The target is a DnaA N-terminal domain-containing protein, of which the sequence here may be a single domain. The binder is a nanobody (VHH) of 113 residues.

Target sequence: MPLDLPTLRSQWNQVLDHLERTDRVTWIAFFDARLAALDGTTLTLDFSDSRKFGAPHEYSAVRDRQIQSLVAAIFSITGEMLEVVEK

Starting nanobody: DVQLQASGGGSVQAGGSLRLSCVASQNNKIFILMGWYRQVPGSQRERVALIHDDTTRYAGSVEGRFTISRDNAKNSIYLQMNNLKPEDSAVYYCRALSKRSYWGQGTQVTVSS

The predicted pose of the binder on its target:
């Protein structure tokens, strides 16, 4: 029974709360993301609202580490291993 | 590129045990999460056991019978499968995640009643 997007949305605040406790810098990077799609084990995040307000979107090695922390938080709450991509 | 080599499958009678191994081809790559999935023909792959650091999660149907472990020095994971049942028969795939997922080729487990 694979995780679906409505279920992940219902747990997302718990994911963000876990992330805030364990990696506050990463929480700042992702708290305003929209959950755009969940296809199999690939979660797509949308940051269009952040770009409207001029916030820089980071695509560096720092961003890769932040995604790793997010993936660990998702696993802690949902028990699922998801890849995360950003649009 | 990274290849995952799964092994340890085979045929056993119900109640028996098997130990699966999965070794990554590049032992200097750090994976956030590793784990085991299984698939019966005609079905989707289902989660069996996942591990991050010392935190483990199991499918309810295998909890108490299967144990996942990890050896970071060998970049390997293992699945100890005890008290096997015919419904555990499947191809078992290992998975490792860094930035993207890598999947092994699978190893067949067949449990006879």

The site on the target comprises the helical residues D64, I67, Q68, V71, A72 and F75, the strand residues E83 and V84, and the loop residues T41 and G79 through L82. Numbering runs sequentially along each chain and follows no antibody scheme. All structures and binding outcomes here are computed predictions, and none is an experimental measurement. Each variant is made from, and compared with, the incumbent, meaning the best design so far.

The first variant is L33I in CDR1, where leucine packs against the target's F75 and M81. It scores above the starting design and becomes the incumbent. Isoleucine keeps these partners and adds the target's V71, which the binder's L97 now also reaches, while the binder's S101 loses its hold on the target's E83. The branched side chain probably fits this hydrophobic patch better.

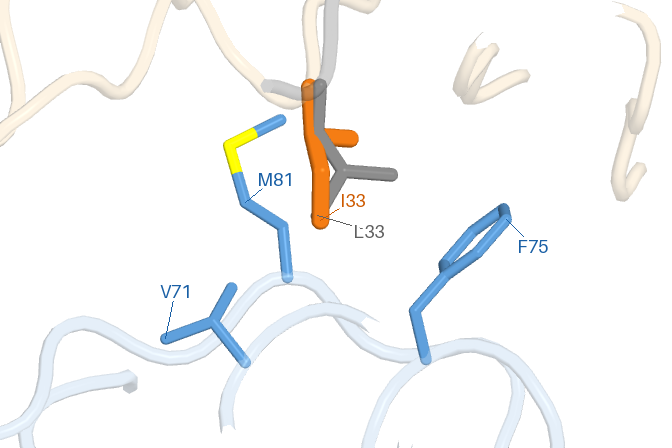
L33I with the target's V71, F75 and M81; in the close-ups the old side chain is gray, the new one orange and the target's residues blue. Here and below, any dashes link polar atoms that lie close in one sampled model; the description keeps to bonds found in a majority of the models.

Next door, I32V shortens a CDR1 side chain that rests on the target's Q68. The calculation favors it, and it is carried forward. Valine touches V71 as well as Q68, suggesting that a smaller group lets the loop settle against the helix.

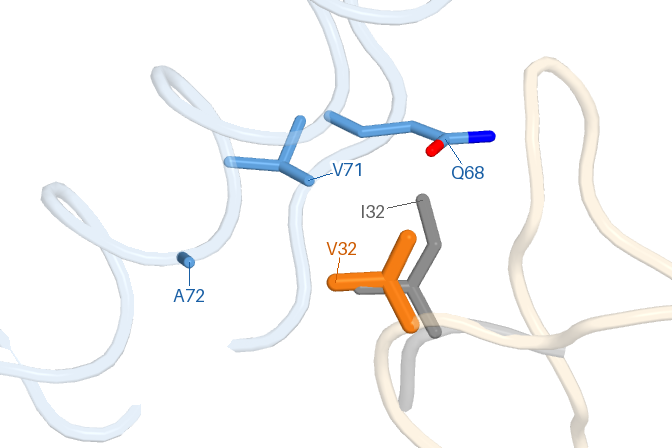
I32V with the target's Q68, V71 and A72.

L97I alters a CDR3 leucine lying against the target's V71, M81 and E83. This variant scores far below the incumbent and is dropped. Isoleucine touches the same residues, and the binder's V32 even gains the target's A72, so the contacts do not explain the loss. Branching next to the backbone may suit this loop poorly.

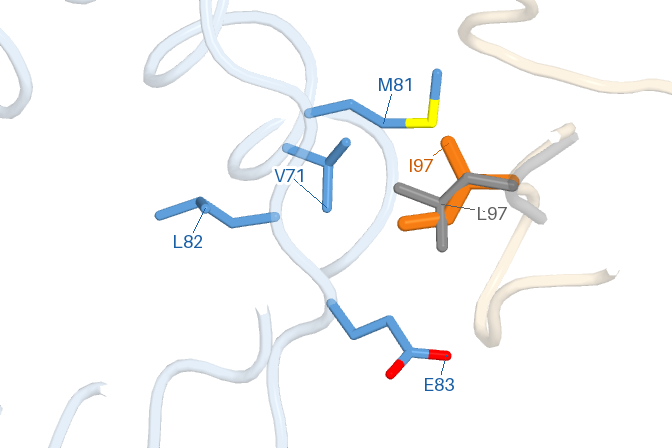
L97I with the target's V71, M81, L82 and E83.

D54E lengthens an acidic CDR2 residue that has no steady contact with the target. The prediction is essentially unchanged, and the incumbent stays. Glutamate finds no partner either, which likely explains the indifference.

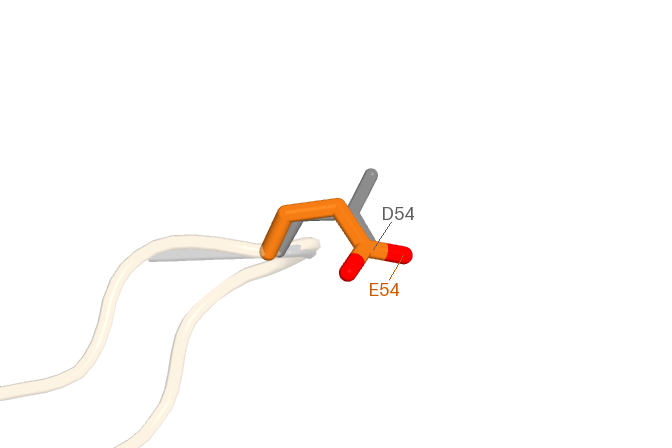
D54E, with no target residue near enough to draw.

H52W and K99N come together. In CDR2, H52 packs on the target's A72 and F75; in CDR3, K99 forms a salt bridge with the target's D64. The pair is strongly disfavored by the calculation and is discarded. No reliable binding arrangement emerges. Tryptophan may be too bulky, or asparagine a poor partner for D64, but the effects cannot be separated.

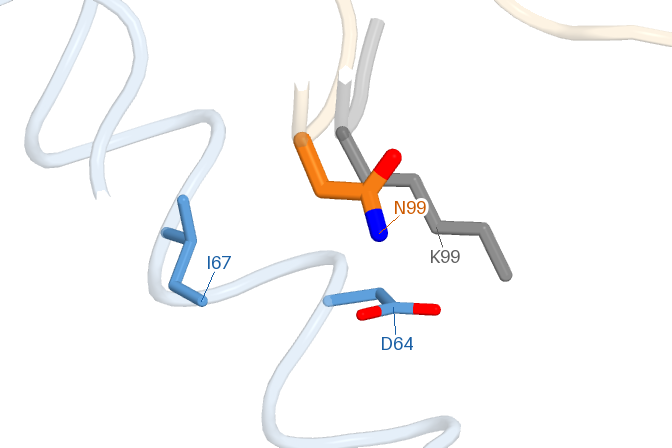
K99N with the target's D64 and I67.

Another variant combines R57N with K99S. The CDR2 arginine lies on the target's F75 and G79 and hydrogen-bonds to the backbone of S76, while the lysine pairs with D64. This design is predicted to bind more tightly, and both replacements join the incumbent. N57 keeps the packing without the hydrogen bond, and S99 hydrogen-bonds to D64 in place of the salt bridge. The binder's V32 and S101 gain contact with the target's A72 and E83, respectively, while framework R47 loses its bond to the G79 backbone. Shorter polar side chains may allow closer seating, though neither replacement can be credited alone.

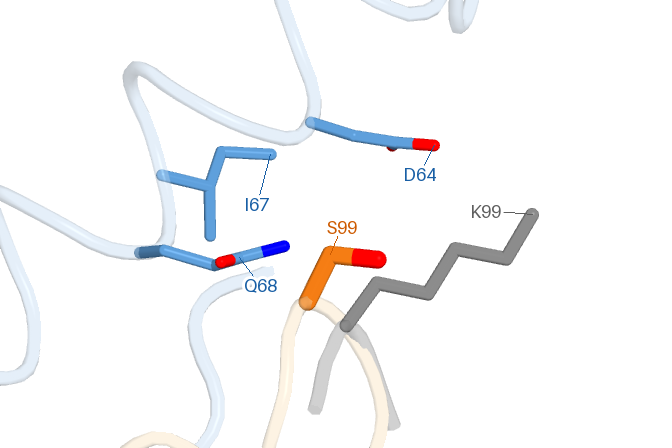
K99S with the target's D64, I67 and Q68.

L97I is tried on this new background, where leucine still contacts the target's V71, M81 and E83. It scores far below the incumbent, so leucine stays. This time the complex cannot be modelled with confidence. The repeated loss suggests that side-chain shape matters here as well as hydrophobicity.

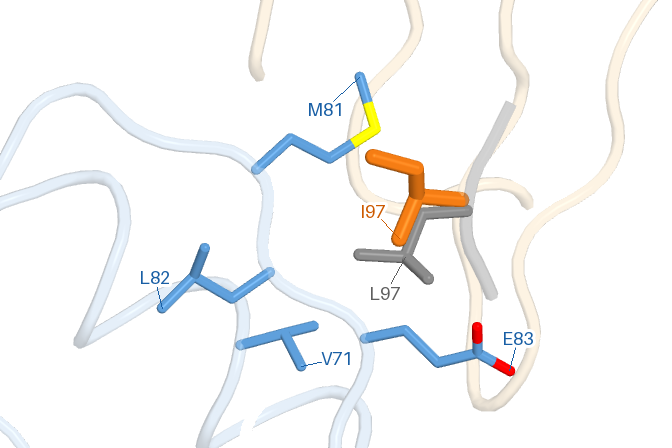
L97I, laid onto the earlier design's pose, with the target's V71, M81, L82 and E83.

S101A removes the hydroxyl from a CDR3 residue that leans on the target's E83. The variant scores level with the incumbent and is not adopted. Alanine keeps the packing and hydrogen-bonds to E83 through its own backbone, so the hydroxyl appears dispensable.

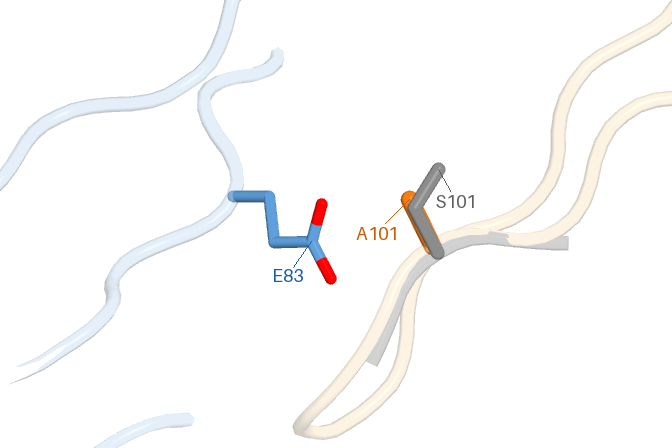
S101A with the target's E83.

H52I puts an aliphatic side chain in place of the CDR2 ring that contacts the target's A72 and F75. Predicted binding is far weaker, and histidine is retained. The variant has no dependable placement on the target. A compact, flat ring may fit beside F75 in a way that isoleucine cannot copy.

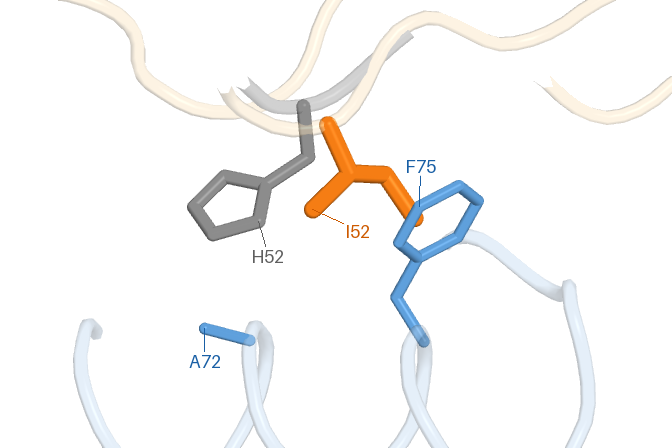
H52I, laid onto the earlier design's pose, with the target's A72 and F75.

V32L and G35P both alter CDR1, where valine packs on the target's Q68, V71 and A72 and glycine only grazes M81. The calculation strongly disfavors the combination, which is set aside. The binder's position becomes uncertain. Leucine could crowd the helix, or proline could distort the binder's backbone; either might be enough.

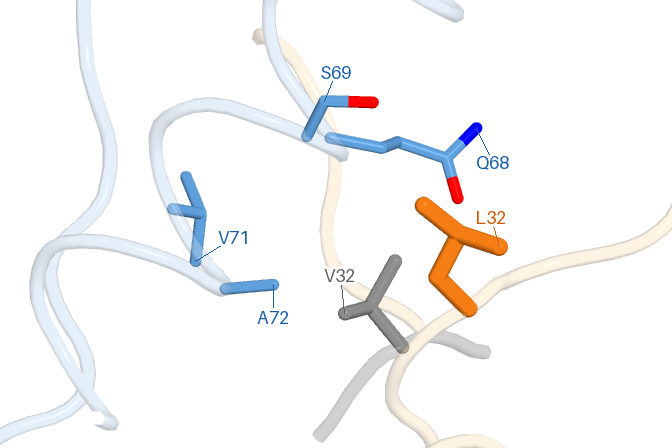
V32L with the target's Q68, S69, V71 and A72.

I33Y introduces an aromatic ring where isoleucine, in the current incumbent, contacts the target's F75 and M81. It scores far lower and is not kept. No convincing complex is predicted, plausibly because tyrosine is too large for a space that accepts leucine or isoleucine.

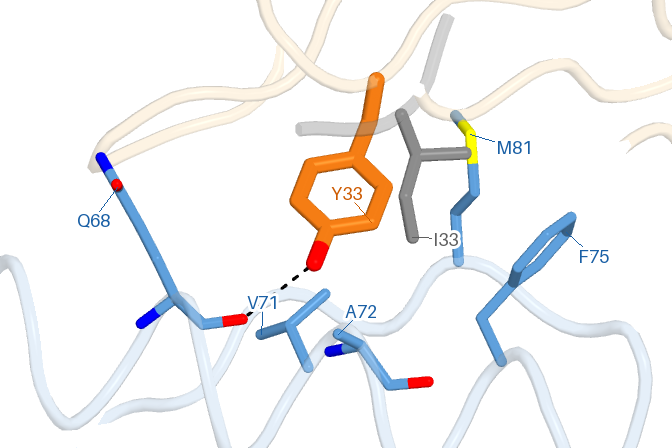
I33Y with the target's Q68, V71, A72, F75 and M81.

I33S makes the same contact with F75 and M81 small and polar. This variant is predicted to bind much more weakly, and I33 stays. Serine touches only M81, and the binder's V32 lets go of the helix. The binder's Y37 and R95 gain a hydrogen bond and a salt bridge, respectively, to the target's E80, but these apparently cannot make up for the lost hydrophobic packing.

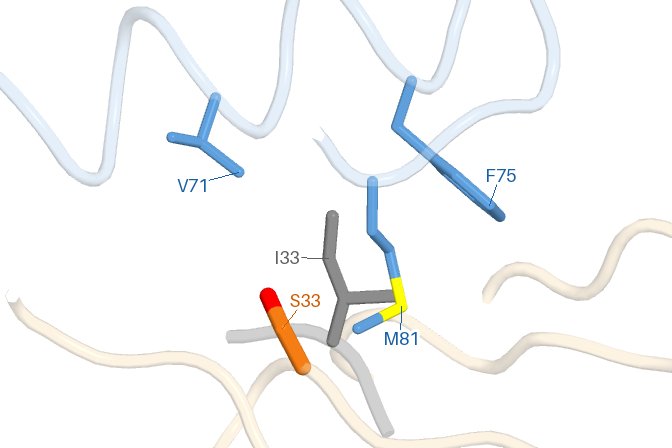
I33S with the target's V71, F75 and M81.

L97A trims the CDR3 leucine that spans the target's V71, M81 and E83. The result scores below the incumbent and is rejected, though the loss is smaller than with isoleucine. Alanine retains only M81. Around it, the target's V71 shifts its contact from the binder's V32 to I33, and the binder's S98 reaches the target's Q68. Alanine probably leaves space unfilled while avoiding isoleucine's awkward shape.

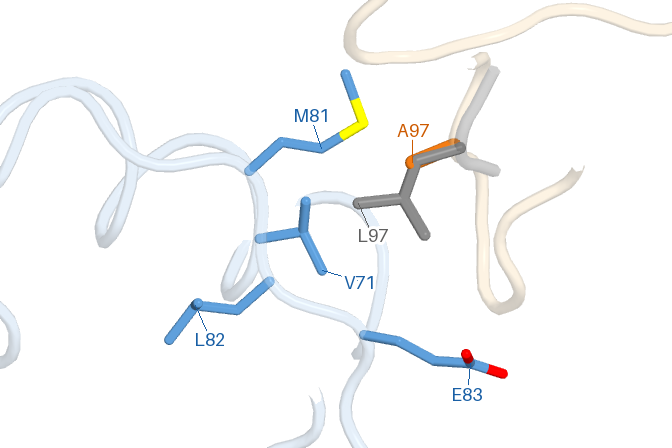
L97A with the target's V71, M81, L82 and E83.

D54E returns on the present incumbent, whose aspartate still has no lasting target contact. The calculation shows no real preference, and D54 remains. Glutamate again appears to sit outside the interface.

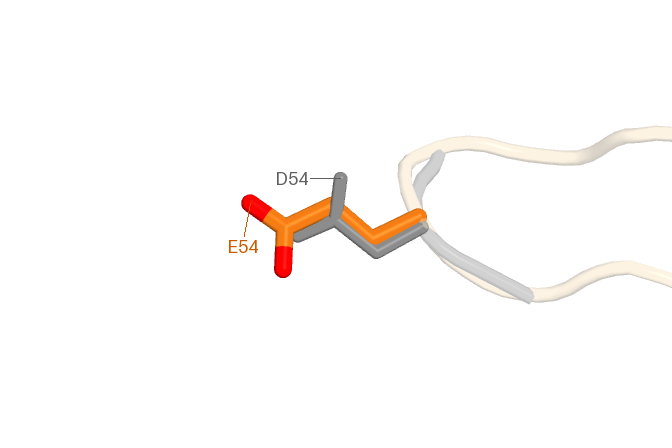
D54E, with no target residue within drawing range.

K29I in CDR1 is paired with D53E in CDR2; neither original residue touches the target consistently. The variant scores about the same as the incumbent, which stands. The new side chains also make no steady contact, so even the loss of a charge seems to matter little here.

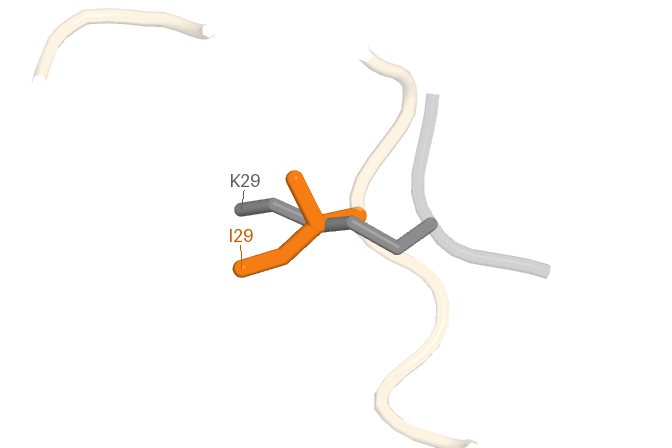
K29I, with no target residue close enough to show.

G35T and S99D replace the CDR1 glycine that brushes the target's M81 and the CDR3 serine that hydrogen-bonds to D64. Together they are heavily disfavored by the calculation, and neither is carried forward. The model gives no trustworthy docking. Aspartate may be repelled by D64, and threonine may lack room, but neither is tested alone.

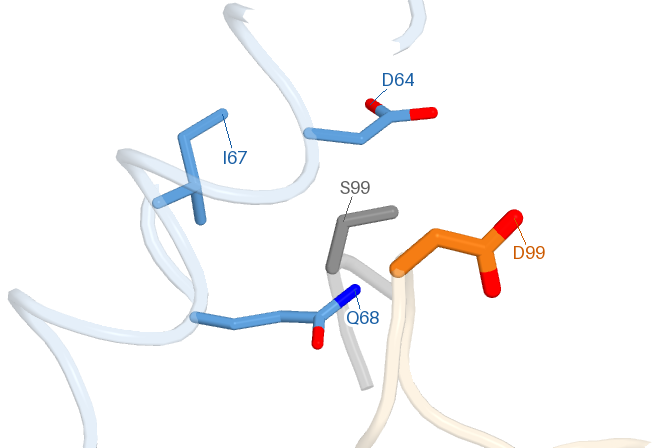
S99D, laid onto the earlier design's pose, with the target's D64, I67 and Q68.

T56V swaps a hydroxyl for a methyl on a CDR2 residue that only skims the target's F75. Predicted binding is much the same, so threonine stays. Valine makes equally marginal contact, probably too little for the added hydrophobicity to help.

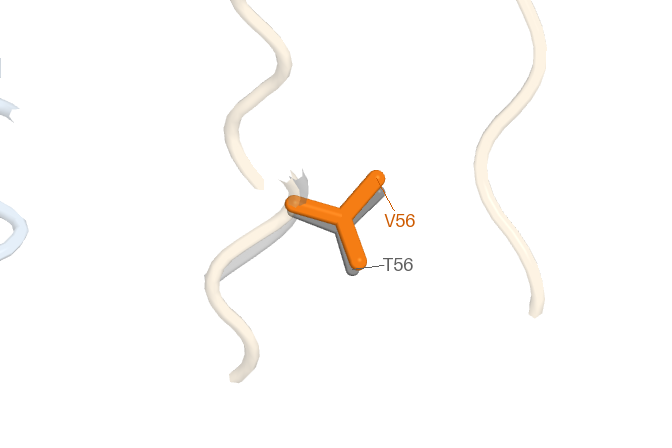
T56V, with no target residue near enough to draw.

The best design overall carries I32V, L33I, R57N and K99S. It scores far above the starting nanobody, and its interface is predicted with confidence.

Final nanobody: DVQLQASGGGSVQAGGSLRLSCVASQNNKIFVIMGWYRQVPGSQRERVALIHDDTTNYAGSVEGRFTISRDNAKNSIYLQMNNLKPEDSAVYYCRALSSRSYWGQGTQVTVSS

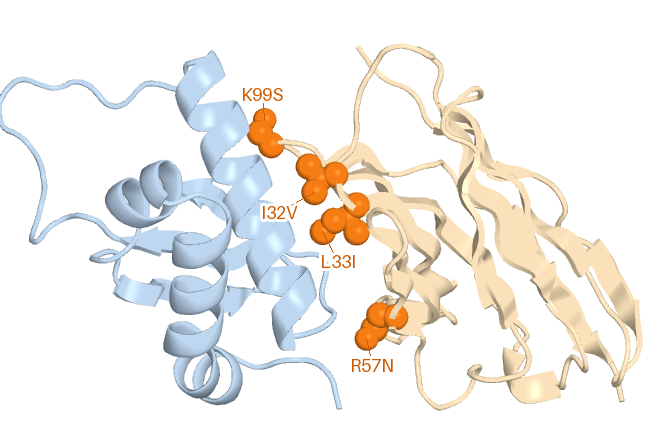
The final complex, with the target pale blue, the binder pale orange and the side chains that differ from the start as orange spheres.

Against this target, the predictions favor closely fitted cover of the hydrophobic surface formed by V71, A72, F75 and M81. On the binder, that means a small valine at 32, isoleucine at 33, leucine at 97 and histidine at 52, with L50, T55 and N57 also lying against the target's F75. Polar contacts line the edge: the binder's R47 pairs with E80, and R95 hydrogen-bonds to T41 and the M81 backbone, though neither arginine is varied. Serine at 99, facing the target's D64, is favored together with asparagine at 57. Binder positions 29, 53, 54, 56 and 101 tolerate the replacements tried, without gain.

The predictions argue against tyrosine or serine at 33, isoleucine or alanine at 97, and isoleucine at 52. Tryptophan at 52, leucine at 32, proline or threonine at 35, and asparagine or aspartate at 99 also call for caution, although each is disfavored only as part of a pair.